# Tuning a nanobody against bacterial pyridoxamine 5'-phosphate oxidase

Our target is bacterial pyridoxamine 5'-phosphate oxidase: MATLTPAMQKFIGENLCLIATVNKDCHPNVAPKGTFRVLDEKNLAYAEIYGQLTYQNLLANPYVCVVAVNRQERAMVRCSGLAEIVTAGQLYDEMAAQVEKKGLPRPQAVVKIALTEVRSSKV

We start from this nanobody, numbered sequentially along the chain: QVQLVESGGGLVQAGGSLRLSCAASRRTVPIHEMAWFRQAPGKEREFVAKIRWFDGSTTYGDSVKGRFTISRDKGKNTVYLQMDSLKPEDTAVYYCAAAGPRVTDVAESLFAYWGQGTQVTVSS

Predicted complex (target, then binder):
């Protein structure tokens, strides 16, 4: 089971994350998600506000890849994992409150990602 | 893709039992949740039962709790619904459904894959 080092956790928290998903027919999609956060060394989450293509892909296929890149540092962190769809409970409530404070609609779900592989490298 | 095929529906007297089966006949992506829903004529589709594929934990709708049992056979890639103490109100088309990810709720919108349904009719 993969774990994020403290340096990887900081890097993910400071940079925009992109999430790659695939549908049931193996067609890929990549989208930025500005609400990504590190939950702990084994888990990430983001708030799925509008429920568009990324979310629809996840309902069919929970495999994800998340990457954060910093061009100035020429560095990246890449994570692979499995999505869980969270629609109630403490995690949902906390992230929904944060999203609403920013003037955005209540999320359709929080997507929690259990990490199976992590890697950092130069780019 | 995931293909779901239901079987085991039919006509039964009130108080009787039926066992439904749902076989996943093709599987190209992981499936973490399998469920049964039902729809009576003129009514909204209703959650019946859900099982988490890997750990076997279950959730039941209030109207069937204590009377219905969901189970799975991982070797046969099949989920079952044992329906006991059947009532006329249980008359419906029963649908097998599946979700790729683990889900914390039972709303039908969380399930990406659906079978064609099997009719259950409970006579008084």
């Amino acid at each position: 089971m993969a774990t994020l080092t403290p340096a990887m956790q900081k890097f993910i928290g400071e940079n925009l994350c992109l999430i790659a998903t695939v549908n049931k027919d193996c067609h890929p999609n990549v989208a930025p998600k500005g609400t990504f956060r590190v939950l702990d060394e084994k888990n990430l989450a983001y708030a799925e506000i509008y429920g568009q293509l990324t979310y629809q892909n996840l309902l069919a296929n929970p495999y994800v890849c998340v990457v954060a890149v910093n061009r100035q540092e020429r560095a990246m962190v890449r994570c692979s994992g499995l999505a869980e769809i969270v629609t109630a409970g403490q995690l949902y409530d906390e992230m929904a409150a944060q999203v609403e404070k920013k003037g955005l609609p209540r999320p359709q779900a929080v997507v929690k990602i259990a990490l199976t592989e992590v890697r950092s490298s130069k780019v | 893709q995931v293909q779901l095929v239901e079987s085991g529906g039919g006509l039964v007297q009130a108080g009787g039992s039926l066992r439904l089966s749902c076989a996943a006949s093709r599987r190209t992506v992981p499936i973490h949740e399998m469920a049964w829903f039902r729809q009576a004529p003129g009514k909204e589709r209703e959650f019946v039962a859900k099982i988490r594929w890997f750990d076997g934990s279950t959730t039941y709708g209030d109207s069937v709790k204590g009377r219905f049992t969901i189970s799975r056979d991982k070797g046969k890639n099949t989920v079952y619904l044992q329906m006991d103490s059947l009532k006329p109100e249980d008359t419906a088309v029963y649908y097998c459904a599946a979700a790729g990810p683990r889900v914390t709720d039972v709303a039908e919108s969380l399930f990406a894959y659906w079978g064609q349904g099997t009719q259950v009719t409970v006579s008084s």

All structures and binding effects here are a prediction model's presumably sensible guesses, not measurements.

## 1. G100V + Y113V

We begin in CDR3. Gly100 forms a backbone hydrogen bond with target Leu59, while Tyr113 rests against target Lys24 and Ala60, hydrogen-bonding to the latter's backbone. With valine at both positions, the variant ranks far worse and has no reliable pose. Crowding or lost aromatic packing could be responsible.

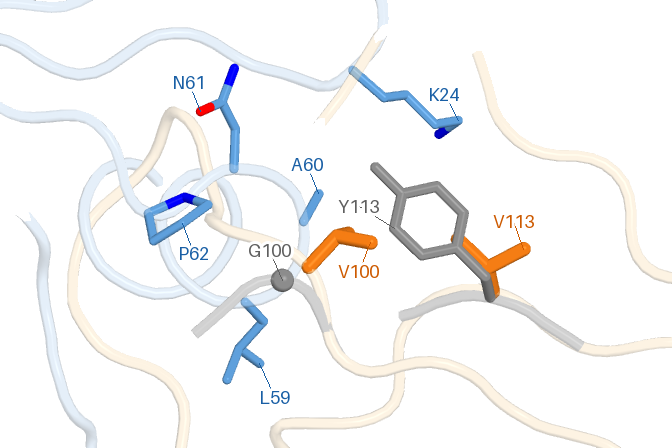
G100V + Y113V overlaid on the parent's pose, with old side chains gray, new ones orange, and target residues including Lys24, Leu59 and Ala60 blue. Dashes in these pictures mark polar contacts in a single prediction; a bond that most other predictions lack is treated as absent in the text.

## 2. H32I

Over in CDR1, His32 leans on target Leu82. The predicted effect of isoleucine is strongly negative, and the nanobody cannot be confidently placed. Perhaps histidine's shape or polarity supports the binding loops.

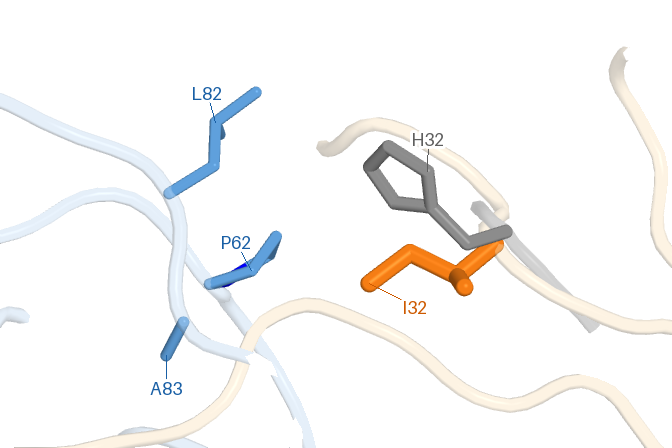
H32I overlaid on the parent's pose, near target Leu82.

## 3. S109F

Ser109 in CDR3 only grazes target Leu59. What about phenylalanine? It ranks far worse, with no convincing pose. There may be too little room for a ring.

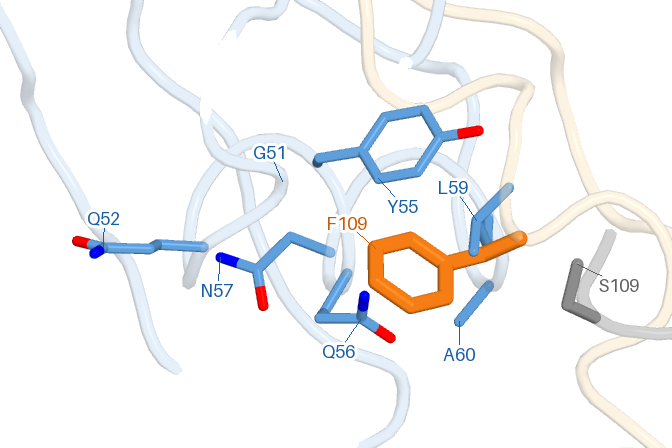
S109F overlaid on the parent's pose, near target Tyr55, Gln56 and Leu59.

## 4. V29L + R102K

Val29 in CDR1 contacts target Asn61. Arg102 in CDR3 lies against target Glu84 and pairs backbones with target Ile85. The ranking hardly moves, so we keep the parent. Lys102 preserves both interactions, Leu29 merely brushes the target, and binder His32 leaves target Leu82. Those CDR1 contacts seem to contribute little.

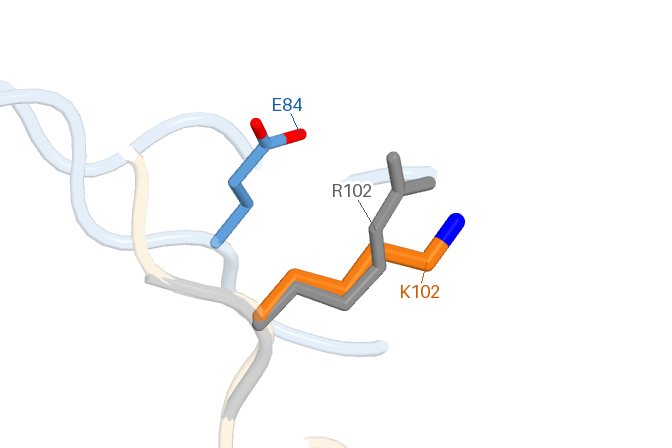
R102K beside target Glu84.

## 5. P101T + T104I

In CDR3, Pro101 nestles against target Leu58, Leu59 and Ile85. Thr104 touches target Val86 and hydrogen-bonds with target Ile85 and Thr87. The predicted effect is strongly negative, leaving no dependable pose. Losing proline's rigidity, threonine's hydroxyl, or both might explain it.

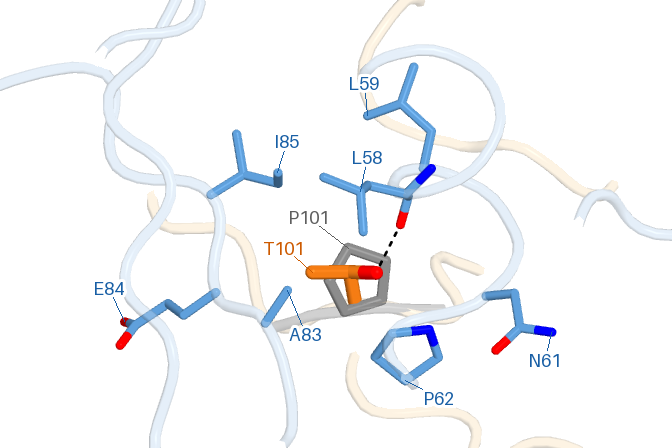
P101T among target Leu58, Leu59 and Ile85.

## 6. D105G

Asp105 in CDR3 scarcely reaches target Thr87. With glycine, the variant ranks better and becomes the parent.

Gly105 also makes little contact, while binder His32 loses target Leu82 and binder Thr104 loses one hydrogen bond to target Ile85's backbone. The contacts don't explain the gain; added flexibility or removal of the charge might.

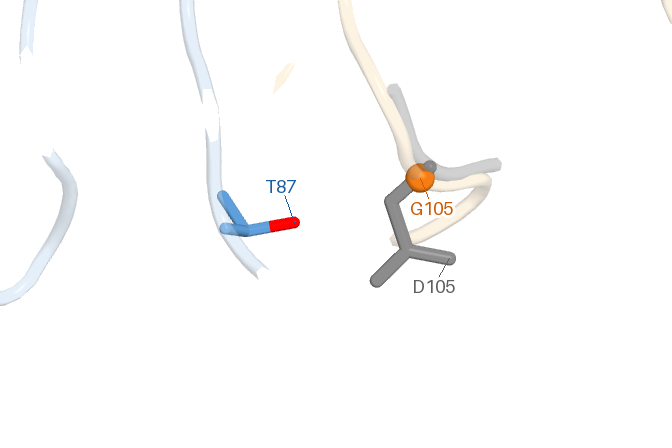
D105G beside target Thr87.

## 7. R102K + V103L

Binder Arg102 contacts target Glu84 and the backbone of target Ile85, the residue against which binder Val103 packs. The predicted effect is positive, and we carry both changes forward. The new residues keep the same partners. Leucine may fit the hydrophobic Ile85 more snugly, but we cannot credit either change separately.

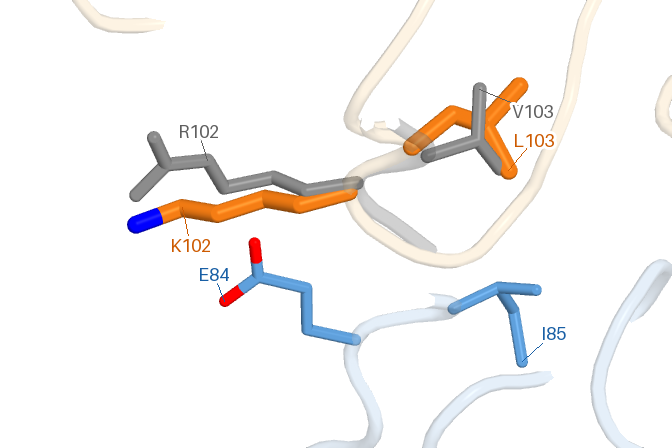
R102K + V103L against target Glu84 and Ile85.

## 8. Y113L

Back to binder Tyr113, which lies against target Lys24 and Ala60 and bonds to the Ala60 backbone. Leucine ranks worse. It finds no lasting contact, and hydrogen bonds from binder Gln1 to target Asp25 and from binder Thr104 to target Thr87 disappear. Hydrophobicity alone apparently cannot replace tyrosine's reach and hydroxyl.

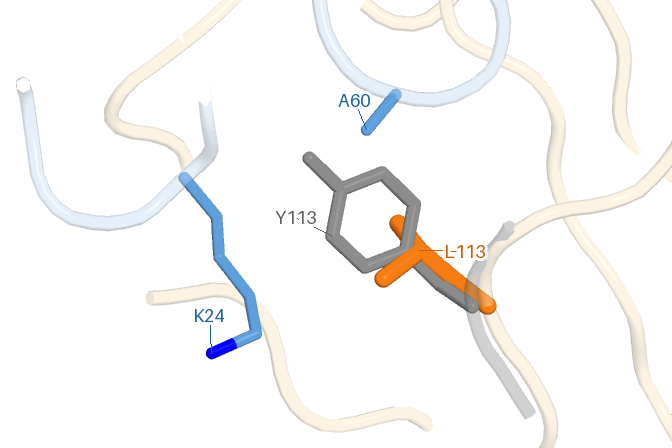
Y113L near target Lys24 and Ala60.

## 9. Y113K

Now lysine replaces that same tyrosine beside target Lys24 and Ala60. This variant ranks far worse, and its placement is uncertain. Besides removing the ring, it puts a positive charge near another, which plausibly causes repulsion.

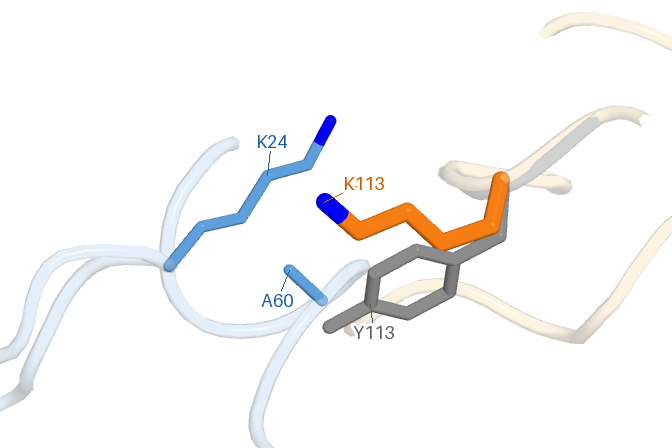
Y113K overlaid on the parent's pose, near target Lys24 and Ala60.

## 10. A112L

Next door, binder Ala112 sits against target Leu59 and Ala60, its backbone hydrogen-bonded to target Lys24. Leucine has a strongly negative predicted effect. It still touches Leu59 and Ala60, but binder Gln1 loses its bond to target Asp25. The extra bulk may shift this edge of the interface.

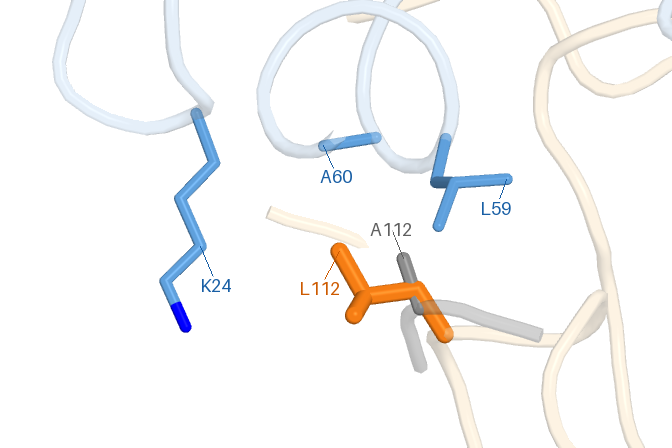
A112L beside target Lys24, Leu59 and Ala60.

## 11. Y113V

Here valine replaces binder Tyr113, the partner of target Lys24 and Ala60, with no accompanying change. The variant ranks worse. Val113, probably too short, holds no steady contact, and binder Gln1 again releases target Asp25. Our first variant fell further, hinting that G100V added harm, although the parent differed.

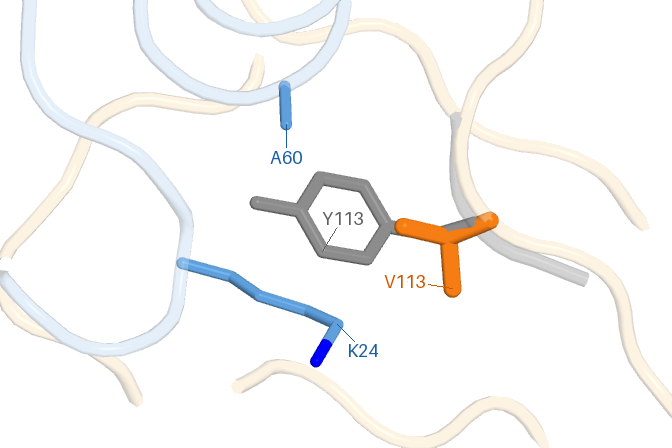
Y113V near target Lys24 and Ala60.

## 12. P101T

We also revisit binder Pro101 alone, in its seat against target Leu58, Leu59 and Ile85. The predicted effect is strongly negative.

Thr101 hydrogen-bonds to the Leu58 backbone and touches target Pro62, Ala83, Glu84 and Ile85. Yet it leaves Leu59, and binder Gln1 and Thr104 lose bonds to target Asp25 and Thr87, respectively. Proline probably sets a loop shape whose loss new contacts cannot repay.

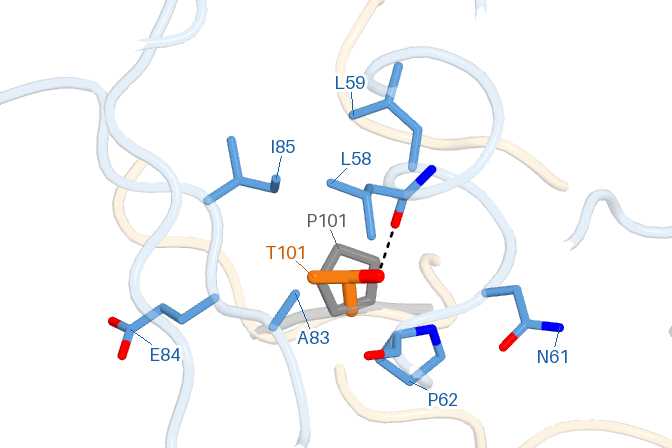
P101T among target Leu58, Leu59, Pro62 and Ile85.

## 13. L103V + A112S

Binder Leu103 touches target Ile85, while binder Ala112 meets target Lys24, Leu59 and Ala60. Together, the changes rank worse. Val103 still reaches Ile85; Ser112 gains hydrogen bonds to the Leu59 and Ala60 backbones but stops packing against Leu59. Poorer hydrophobic fit at either position could outweigh those bonds.

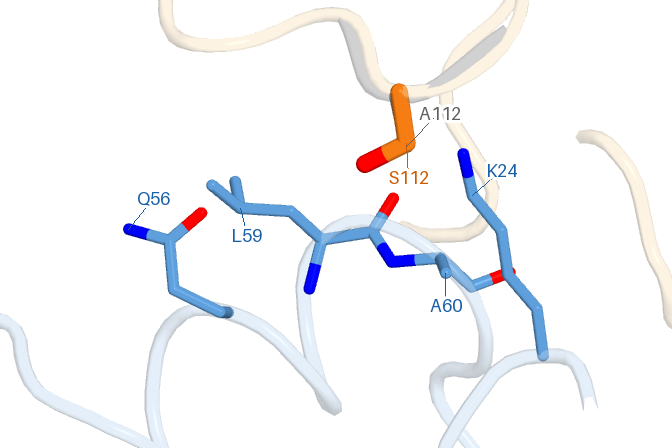
A112S beside target Lys24, Leu59 and Ala60.

## 14. V29L

Binder Val29, against target Asn61, now changes by itself. The predicted effect is about neutral, and the parent stays. Leu29 only skims Asn61, again suggesting that this contact matters little.

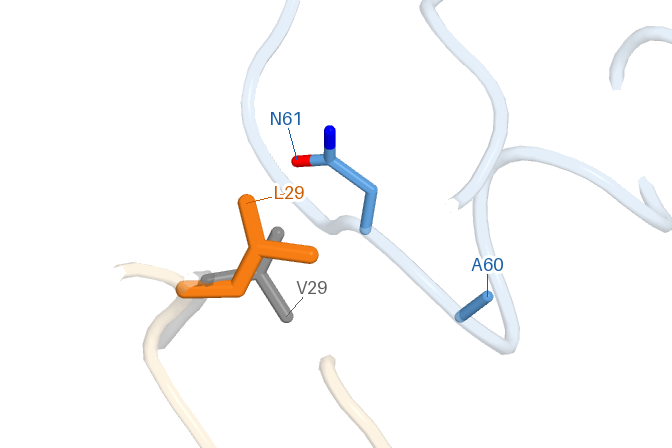
V29L near target Ala60 and Asn61.

## 15. V29F + Y113R

Phenylalanine replaces binder Val29 beside target Asn61, and arginine replaces binder Tyr113 beside target Lys24 and Ala60. The pair ranks far worse, without a trustworthy pose. Charge repulsion would echo Y113K, but the bulky phenylalanine could also be responsible.

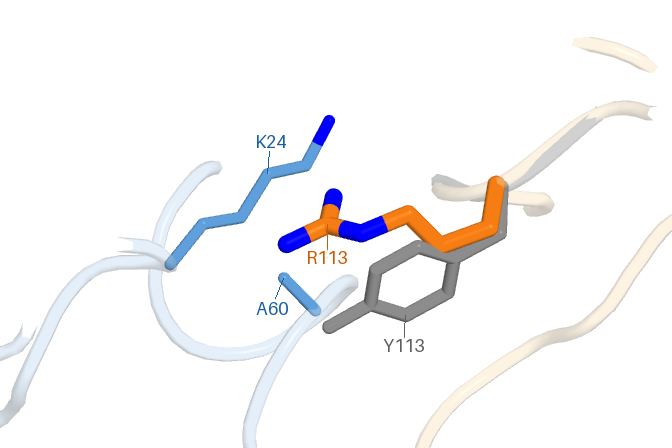
Y113R overlaid on the parent's pose, near target Lys24 and Ala60.

## 16. L110A

Leu110 in CDR3 makes glancing contact with target Tyr55, Leu59, Ile85 and Thr87. Trimming it to alanine has a strongly negative predicted effect, and no clear pose emerges. Leucine may fill space between loop and target, or brace the loop itself.

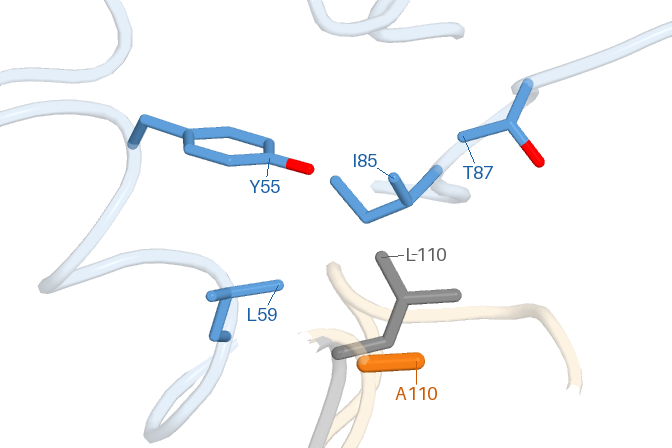
L110A overlaid on the parent's pose, near target Tyr55, Leu59, Ile85 and Thr87.

## What this target wants from a binder

Our best design, D105G + R102K + V103L, ranks better than the start and has a confidently predicted interface: QVQLVESGGGLVQAGGSLRLSCAASRRTVPIHEMAWFRQAPGKEREFVAKIRWFDGSTTYGDSVKGRFTISRDKGKNTVYLQMDSLKPEDTAVYYCAAAGPKLTGVAESLFAYWGQGTQVTVSS

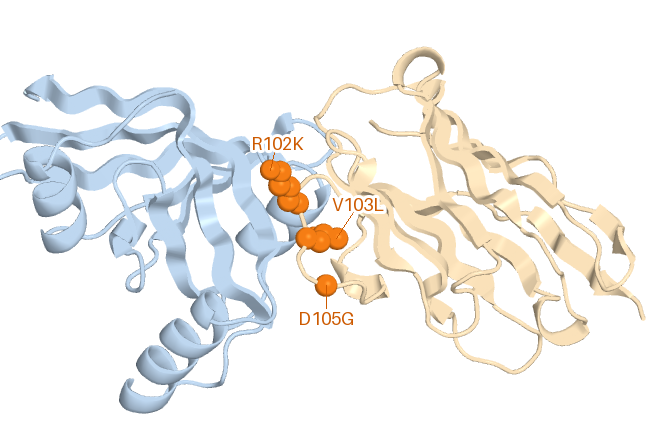
The final complex, with the target pale blue, the binder pale orange and side chains that differ from the start as orange spheres.

The predictions favor a CDR3 whose backbone pairs with the target's: binder Gly100 with target Leu59, and binder positions 102 and 104 with target Ile85. Along that stretch, they favor rigid Pro101 on the hydrophobic patch, lysine at 102 together with leucine at 103, and glycine at 105. Gly100 and the hydrogen-bonding Thr104 look worth keeping, though neither is changed alone.

Further along the binder, they favor a small alanine at 112 and tyrosine's ring and hydroxyl at 113, facing target Lys24 and Ala60. In CDR1, the untested Pro30 rests on target Pro62 and Tyr63, while position 29 accepts valine or leucine.

They discourage threonine at 101, bulk at 109 or 112, and aliphatic or positively charged replacements at 113. They also favor keeping binder His32 and Leu110, a reminder that a residue with little direct contact can still matter.